Substitutions in a nanobody modelled against YjcQ

Target, the YjcQ protein: MRNKEKVLISMYKEYLKDDSNMQENINSEKLGIKQDEFFQALDRLQNEGLIDGIFITRGGINNSIIYAEARNAVVTRDGMDYIENKVGIEKTLDSKEKIKYLSKYLLSKTWDEVKDIGTTTMAKILKD

Starting nanobody (numbered sequentially along the chain, not by an antibody scheme): QVQLVESGGGLVQVGGSLRLSCVVSGSISSPNEIGWYRQAPGKRREMVADIDSDGGKGYAGSVKGRFTISRDNAKKTSYLQMNNVKPEDTGVYYCRLFPGGEYWGQGTQVTVSS

Structure prediction before any mutation:
Amino acid sequence: MRNKEKVLISMYKEYLKDDSNMQENINSEKLGIKQDEFFQALDRLQNEGLIDGIFITRGGINNSIIYAEARNAVVTRDGMDYIENKVGIEKTLDSKEKIKYLSKYLLSKTWDEVKDIGTTTMAKILKD
Amino acid sequence: QVQLVESGGGLVQVGGSLRLSCVVSGSISSPNEIGWYRQAPGKRREMVADIDSDGGKGYAGSVKGRFTISRDNAKKTSYLQMNNVKPEDTGVYYCRLFPGGEYWGQGTQVTVSS
């Protein structure tokens, strides 16, 4: 799983929660991604139009990302569609059901197991 | 106006190989991602492989080790090399360009025969 996908799936799951807190729950430590790679993932997701509201601070000779602030971050409709199509989530599911699929997907050791599970076996995984 | 055209589908024997192409026309943003999806009769469309403009790749587990995705940015083309095909690989194969809305191709039929 690419870093941008892990970050976006985690942000989408957080967005669907009633008690969402992007700043507290969406960070490099909680996601287990090196901080510079986490900031690069946020910048890329925003440039791709999958998220919005990221404030990027750059500096130094290479104009590298020093800090990325996600406090006001949102997942765009394009970001939701990207994840729903990639994970194979039915668009008509309610937020709690979508959270279950996203949580199981993040816990999957491989992208492959979730994709093979799609129509037939996803319900079995969610029962666990 | 972005258009995607898939080609290279057809009849292939189990264990055989086939190469699909997806040509993108029109103005496209950078960075971007080209994804391959497939749809069997009575099933919903499912991801097969994707590749971003920096060359980062992802595969569905059912095809990992058998399929290879690539792209040529100068030609705005993605390729899906299908090796060791199985009956369950039968379906209509679509490419998708992201971001900037849902740009899909018309699809190309792949039929795996024993």

The structures and binding outcomes described here all came from computation, not from measurement.

1. Y59H/P99L/G101Y, with one substitution in CDR2 and two in CDR3, was predicted to bind worse than the starting nanobody, which served as the first reference. Neither sequence settled into a reliable position on the target, so there were no trustworthy contacts to explain the difference. The starting sequence remained the reference.

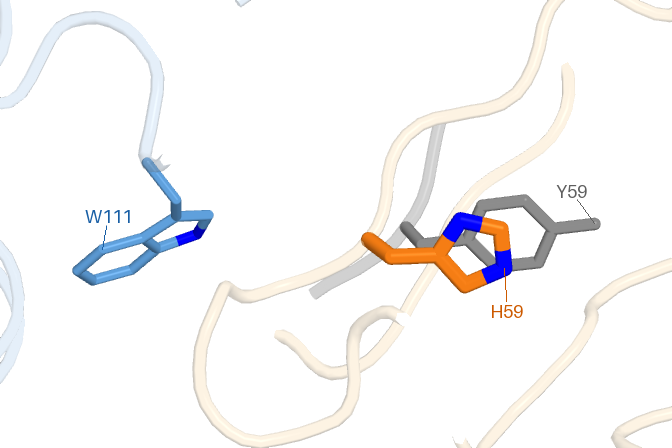
Y59H near target W111, with the old side chain in gray, the new one in orange and target residues in blue, as in all the close-ups. In every panel, a dashed line is a polar contact in that particular model; the description keeps to bonds found in a majority of the models.

2. D54A in CDR2 underperformed the reference in silico. Trimming aspartate to alanine removed a negative charge and a hydrogen bond acceptor from the loop. The placement of the nanobody was uncertain with either residue, so the loss could not be traced to a particular partner, and D54 stayed.

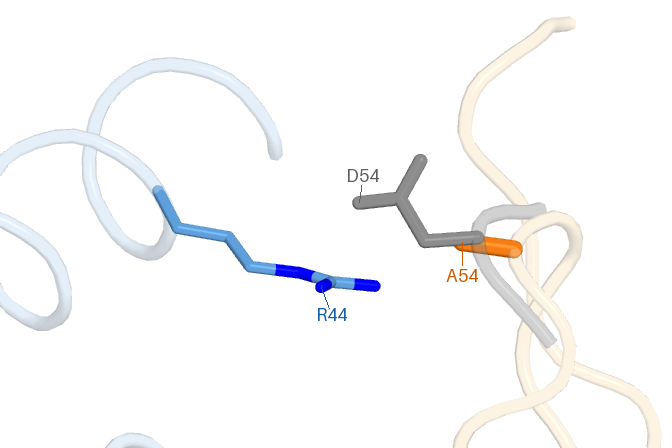
D54A, shown with target R44.

3. The triple mutant P31L/F98I/G101L was predicted to be damaging. It put aliphatic side chains into CDR1 and CDR3 in place of a rigid proline, an aromatic ring and a flexible glycine. This extra aliphatic surface did not produce a well-defined complex, and none of the three substitutions could be singled out. All were dropped.

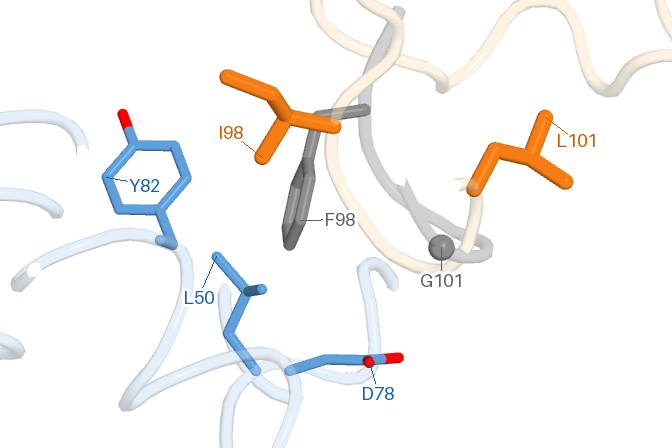
F98I and G101L, shown with target L50, D78 and Y82.

4. D52W/R96S/F98S also came out with worse predicted binding than the reference. CDR2 exchanged an acid for a bulky indole, while CDR3 gave up two large side chains for serines. The binding mode was still unresolved, leaving no structural explanation, and the reference did not change.

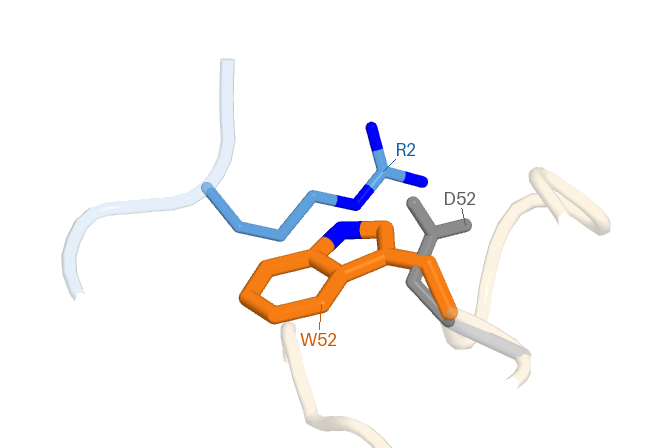
D52W beside target R2, with the old binder laid onto the new pose.

5. On its own, G101D in CDR3 underperformed in silico. It was the third replacement of this glycine to appear in a poorer mutant, after tyrosine and leucine, and the only one tested in isolation. The loop may need the flexibility or small size of glycine here, but with no dependable model of the complex that was only a guess. G101 was kept.

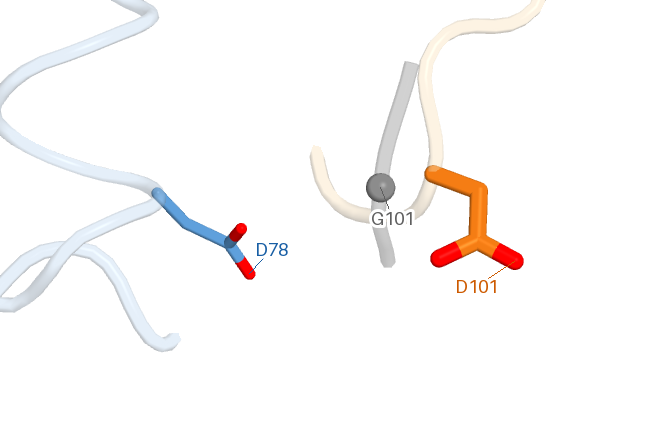
G101D, shown with target D78.

6. R96K, at the base of CDR3, was predicted to bind better and became the new reference. The nanobody now took up a credible position on the target, although K96 itself made no consistent contact with it. Lysine keeps the positive charge of arginine on a slimmer end group, so the benefit may have been indirect, perhaps through the way CDR3 sat. The contacts did not explain it.

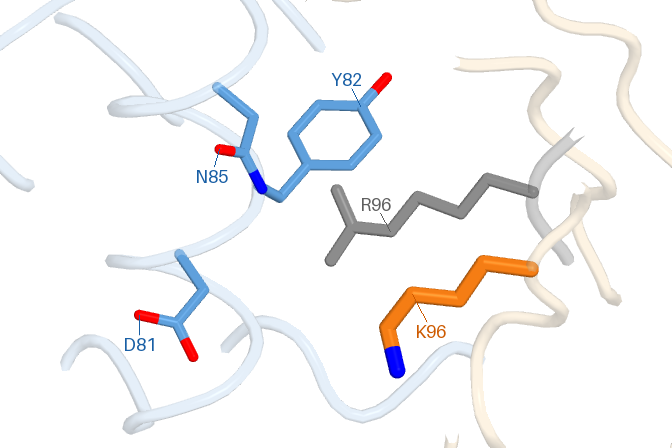
R96K, shown with target D81, Y82 and N85.

7. Reversing a CDR2 charge with D50K was predicted to be severely damaging. In the reference, binder D50 formed salt bridges with target R2 and K86, while lying close to the like-charged target E5. With lysine there, the complex no longer had a reliable arrangement. The likely reason was that a positive side chain faced two positive partners, and any attraction to target E5 could not compensate. D50 was retained.

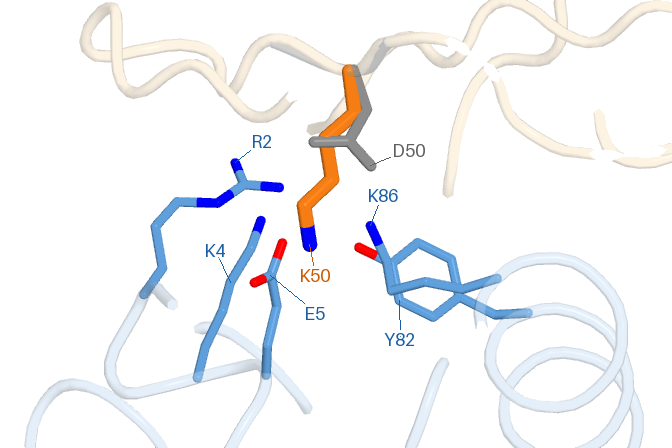
D50K among target R2, K4, E5, Y82 and K86, with the mutant laid onto the earlier design's pose.

8. E33N/P99S/G100R outperformed the reference in silico by a wide margin, and all three substitutions were carried forward. In CDR1, binder E33 had formed salt bridges with target R2 and K4 and had hydrogen bonded and packed against target Y82, but it also sat near the negative target E48. The neutral N33 gave up those interactions and simply rested against E48. In CDR3, P99 had lain against that same glutamate, whereas S99 made a backbone-to-backbone hydrogen bond with it, plausibly because serine has the amide hydrogen that proline lacks. G100 had made no lasting contact, and R100 reached the target's D52 to form a salt bridge.

The nanobody also shifted on the target. Binder D50 took over the hydrogen bond and packing with target Y82, while binder D52 moved near target E48. The binder's framework R44 lost its hold on target G88, and binder M47 lost a backbone hydrogen bond with target N85. Relief of repulsion at position 33 and the new CDR3 contacts were both reasonable explanations, but the gain belonged to the set as a whole.

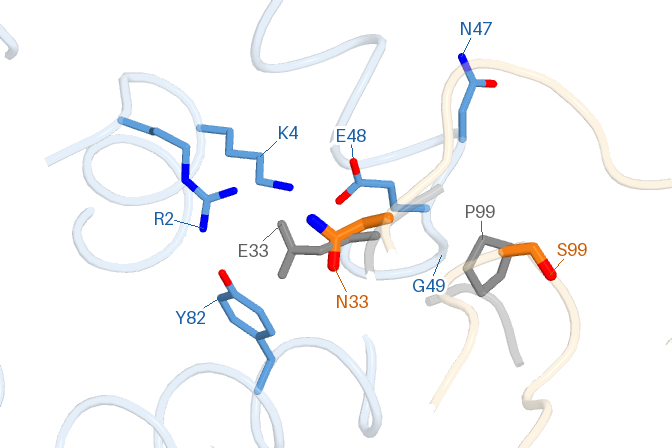
E33N and P99S, shown with target R2, K4, N47, E48, G49 and Y82.

9. K57A in CDR2 was predicted to be tolerated, with essentially no change from the reference. Lysine and alanine both only grazed target R2, which suggested that this side chain contributed little. The salt bridge between binder R100 and target D52 disappeared at no evident cost, so it was probably not essential. The substitution was not adopted at this point.

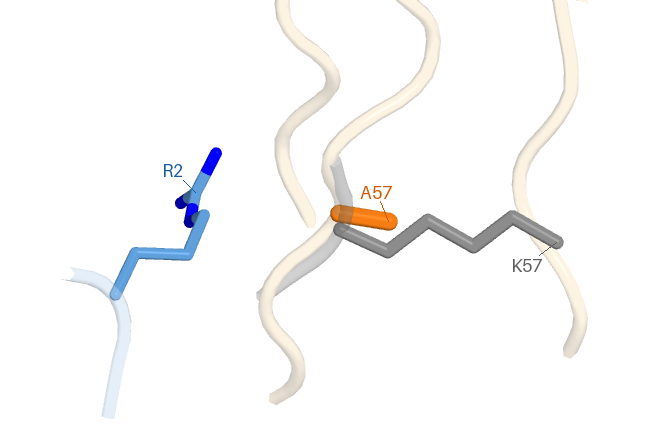
K57A, shown with target R2.

10. With G56D, also in CDR2, the nanobody was predicted to bind worse. Binder G56 had hydrogen bonded to target R2 through its backbone. D56 kept that bond and added packing against the arginine, but formed no salt bridge. One reading was that the loop paid for losing a glycine without gaining a charge pair in this setting, though the contacts showed no clear defect. The reference stood.

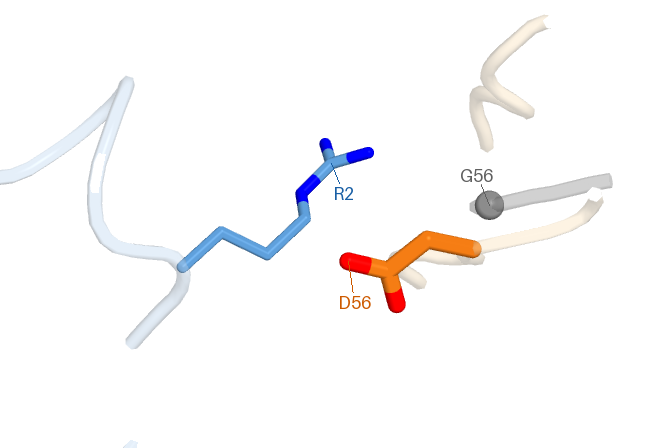
G56D, shown with target R2.

11. N33D/K57A/G58D fell far below the reference in silico. Binder N33 had rested on target E48, whereas D33 formed salt bridges with target R2, K4 and K86, hydrogen bonded and packed with Y82, and came close to E5. Position 57 still only brushed target R2. Binder G58 had been at the fringe of target R2, E5 and K86, while D58 hydrogen bonded to the target's M1 backbone and to W111, packed on that tryptophan and also lay near E5.

The whole nanobody moved. Binder P31 gained contact with target Y82, F98 with target K86 and R100 with target D78, but binder D50 lost its grip on target Y82 and binder M47 left target K86. Like the original glutamate, an aspartate at 33 seemed to compete with D50 for the same partners, possibly pulling the nanobody into a poorer orientation. New salt bridges were therefore no guarantee of better predicted binding, and the mutant was discarded.

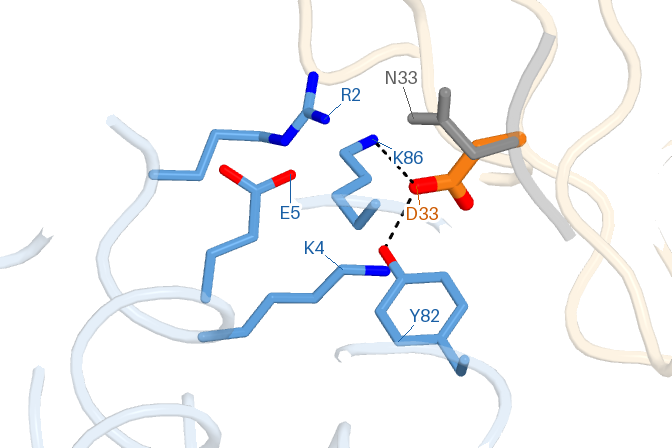
N33D among target R2, K4, E5, Y82 and K86, with the old binder laid onto the new pose.

12. Taken alone, G58D was predicted to be advantageous, and it became the reference. Where glycine had hardly reached the target, binder D58 formed a salt bridge with target K86 and packed against target E5. The new charge pair apparently outweighed the nearness of that glutamate. Binder R45 and M47 also gained backbone hydrogen bonds to target N85, while binder R100 lost its bridge to target D52. Since G58D helped by itself and K57A had been neutral, N33D became the main suspect in mutant 11, although an effect of the combination could not be excluded.

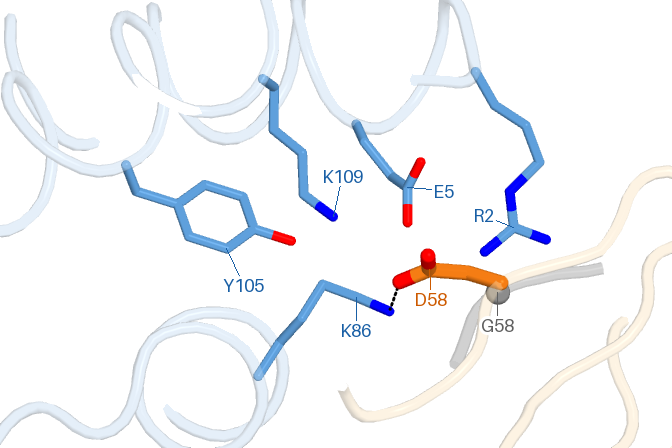
G58D, shown with target R2, E5, K86, Y105 and K109.

13. G56D/K57A/E102G was predicted to bind better still, and it replaced the reference. This time binder D56 added a salt bridge with target R2 to the backbone hydrogen bond that glycine had made, while A57 remained as marginal as the lysine had been. In CDR3, binder E102 had sat close to target D78, acid against acid. G102 removed that repulsion and hydrogen bonded to D78 through its backbone. The backbone bonds from binder R45 and M47 to target N85 were lost, as was the packing of binder D50 on target Y82.

G56D had been unfavorable alone in mutant 10. The presence of D58 or the removal of the neighboring lysine may have let it pair with the arginine, or E102G may have supplied the gain and masked a cost. These possibilities were not separated.

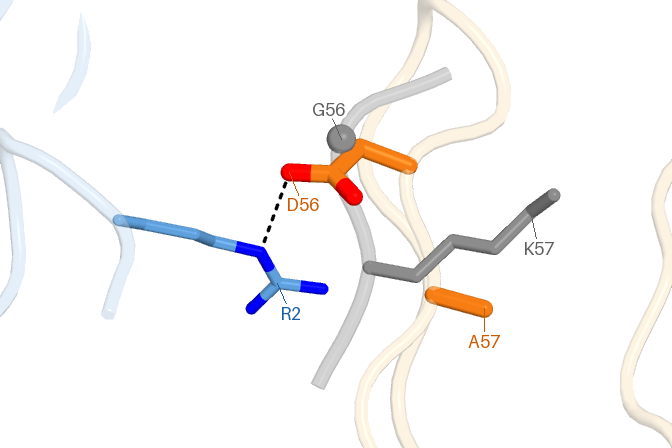
G56D and K57A, shown with target R2.

14. Next, D58Y underperformed the reference in silico. Tyrosine packed against target K86 and ended the like-charge approach to target E5, but it could not replace the aspartate's salt bridge. Binder D50 also lost its bridge to K86, and binder D52 lost its packing on target R2 and its bridge to target R44. Renewed backbone bonds from binder R45 and M47 to target N85, and packing of M47 on target Y82, did not make up the difference. Together with the glycine comparison, this suggested that charge mattered more than bulk at position 58, and D58 stayed.

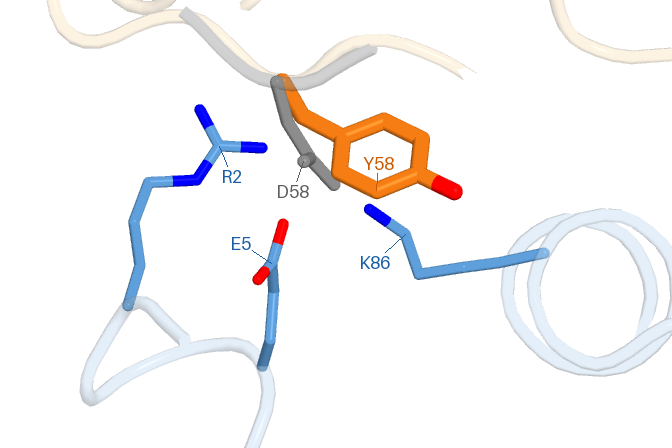
D58Y, shown with target R2, E5 and K86.

15. D52V in CDR2 was predicted to bind far worse. Binder D52 had packed on target R2 and formed salt bridges with target R2, K4 and R44. Valine preserved only the packing. It also removed the repulsion from target E48, but that relief was evidently small beside the cost of leaving a basic cluster without its central counter-charge. The aspartate was kept.

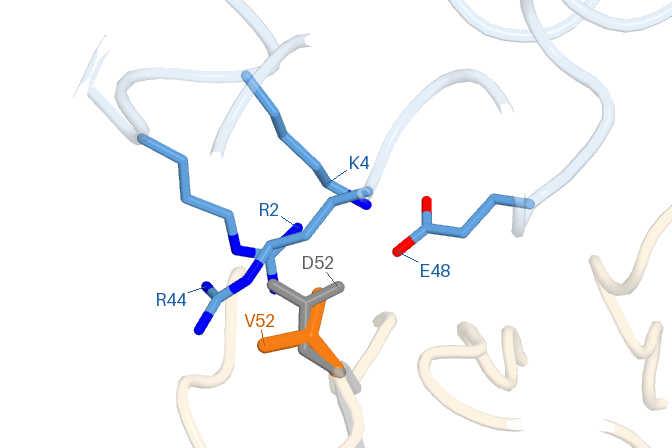
D52V, shown with target R2, K4, R44 and E48.

16. S30N/F98Y/G102Q, spanning CDR1 and CDR3, was predicted to be damaging and was not adopted. Binder S30 had lightly touched target N47, and N30 made no persistent contact. Y98 lay against target E48, L50 and Y82 just as phenylalanine had, with no new bond from its hydroxyl. Q102 packed on target D78 and hydrogen bonded to the backbone of target E48, but the backbone bond that G102 had made to D78 was gone. Binder K96 also lost a salt bridge with D78, while binder M47 gained packing on target Y82. The glutamine may have crowded the polar contacts around D78, though the other two substitutions could have shared the blame.

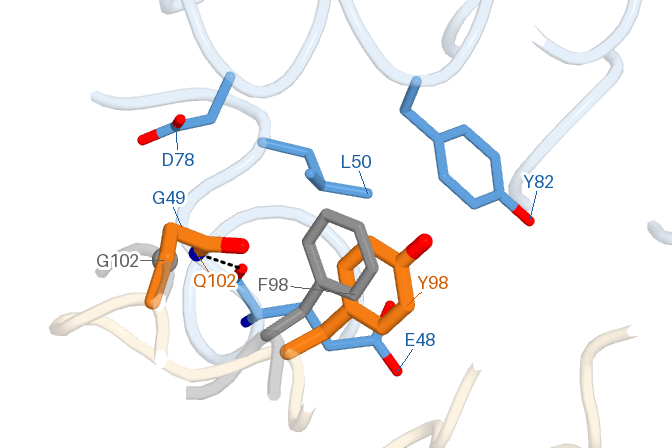
F98Y and G102Q, shown with target E48, G49, L50, D78 and Y82.

The best design overall was mutant 13, carrying E33N/G56D/K57A/G58D/R96K/P99S/G100R/E102G. It was predicted to bind far better than the starting nanobody, and its modelled interface was well defined.

Final sequence: QVQLVESGGGLVQVGGSLRLSCVVSGSISSPNNIGWYRQAPGKRREMVADIDSDGDADYAGSVKGRFTISRDNAKKTSYLQMNNVKPEDTGVYYCKLFSRGGYWGQGTQVTVSS

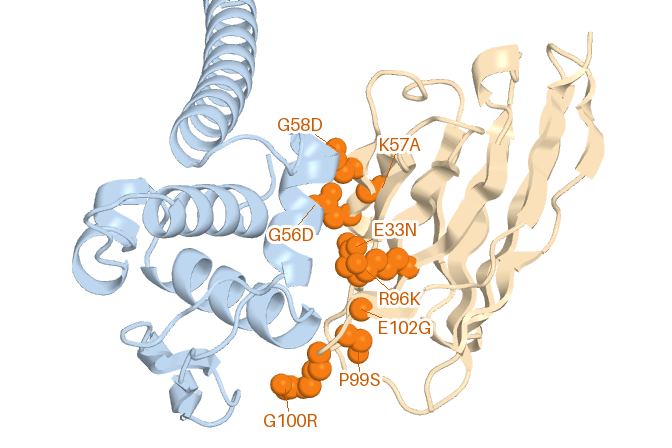
The whole final complex, with the target in pale blue, the binder in pale orange and the side chains that differ from the start as orange spheres.

Above all, the predictions favored an acidic CDR2 facing the basic patch formed by target R2, in a loop, and the helical K4, R44 and K86. Binder D50 paired with target R2 and K86 and hydrogen bonded to Y82, binder D52 paired with target R2, K4 and R44, and binder D58 paired with target K86. Single substitutions supported all three aspartates, despite the nearby target E5 and E48. Binder D54, bridging to target R44, was also preferred to alanine, whereas the value of binder D56 against target R2 remained uncertain.

Beside that patch, the predictions favored neutral or positive residues facing target E48 and D78. The best design had a neutral N33 against target E48, the F98 ring on target E48, L50 and Y82, and K96 and the G102 backbone engaging target D78. At the edges, binder P31 rested on target R44 and N47, and binder R100 packed and made a backbone hydrogen bond with N47. The framework contributed Y37 against target N85 and its own R44, which paired with target E90 and bonded to the I89 backbone. Apart from K96, these residues were not tested singly.

The clearest things to avoid, by these predictions, were a positive charge at binder position 50 and hydrophobic replacements for the aspartates at 52 and 58. Replacing G101 also looked unhelpful, and an acid at 33 or a long side chain at 102 appeared unfavorable, on the weaker evidence of combined substitutions.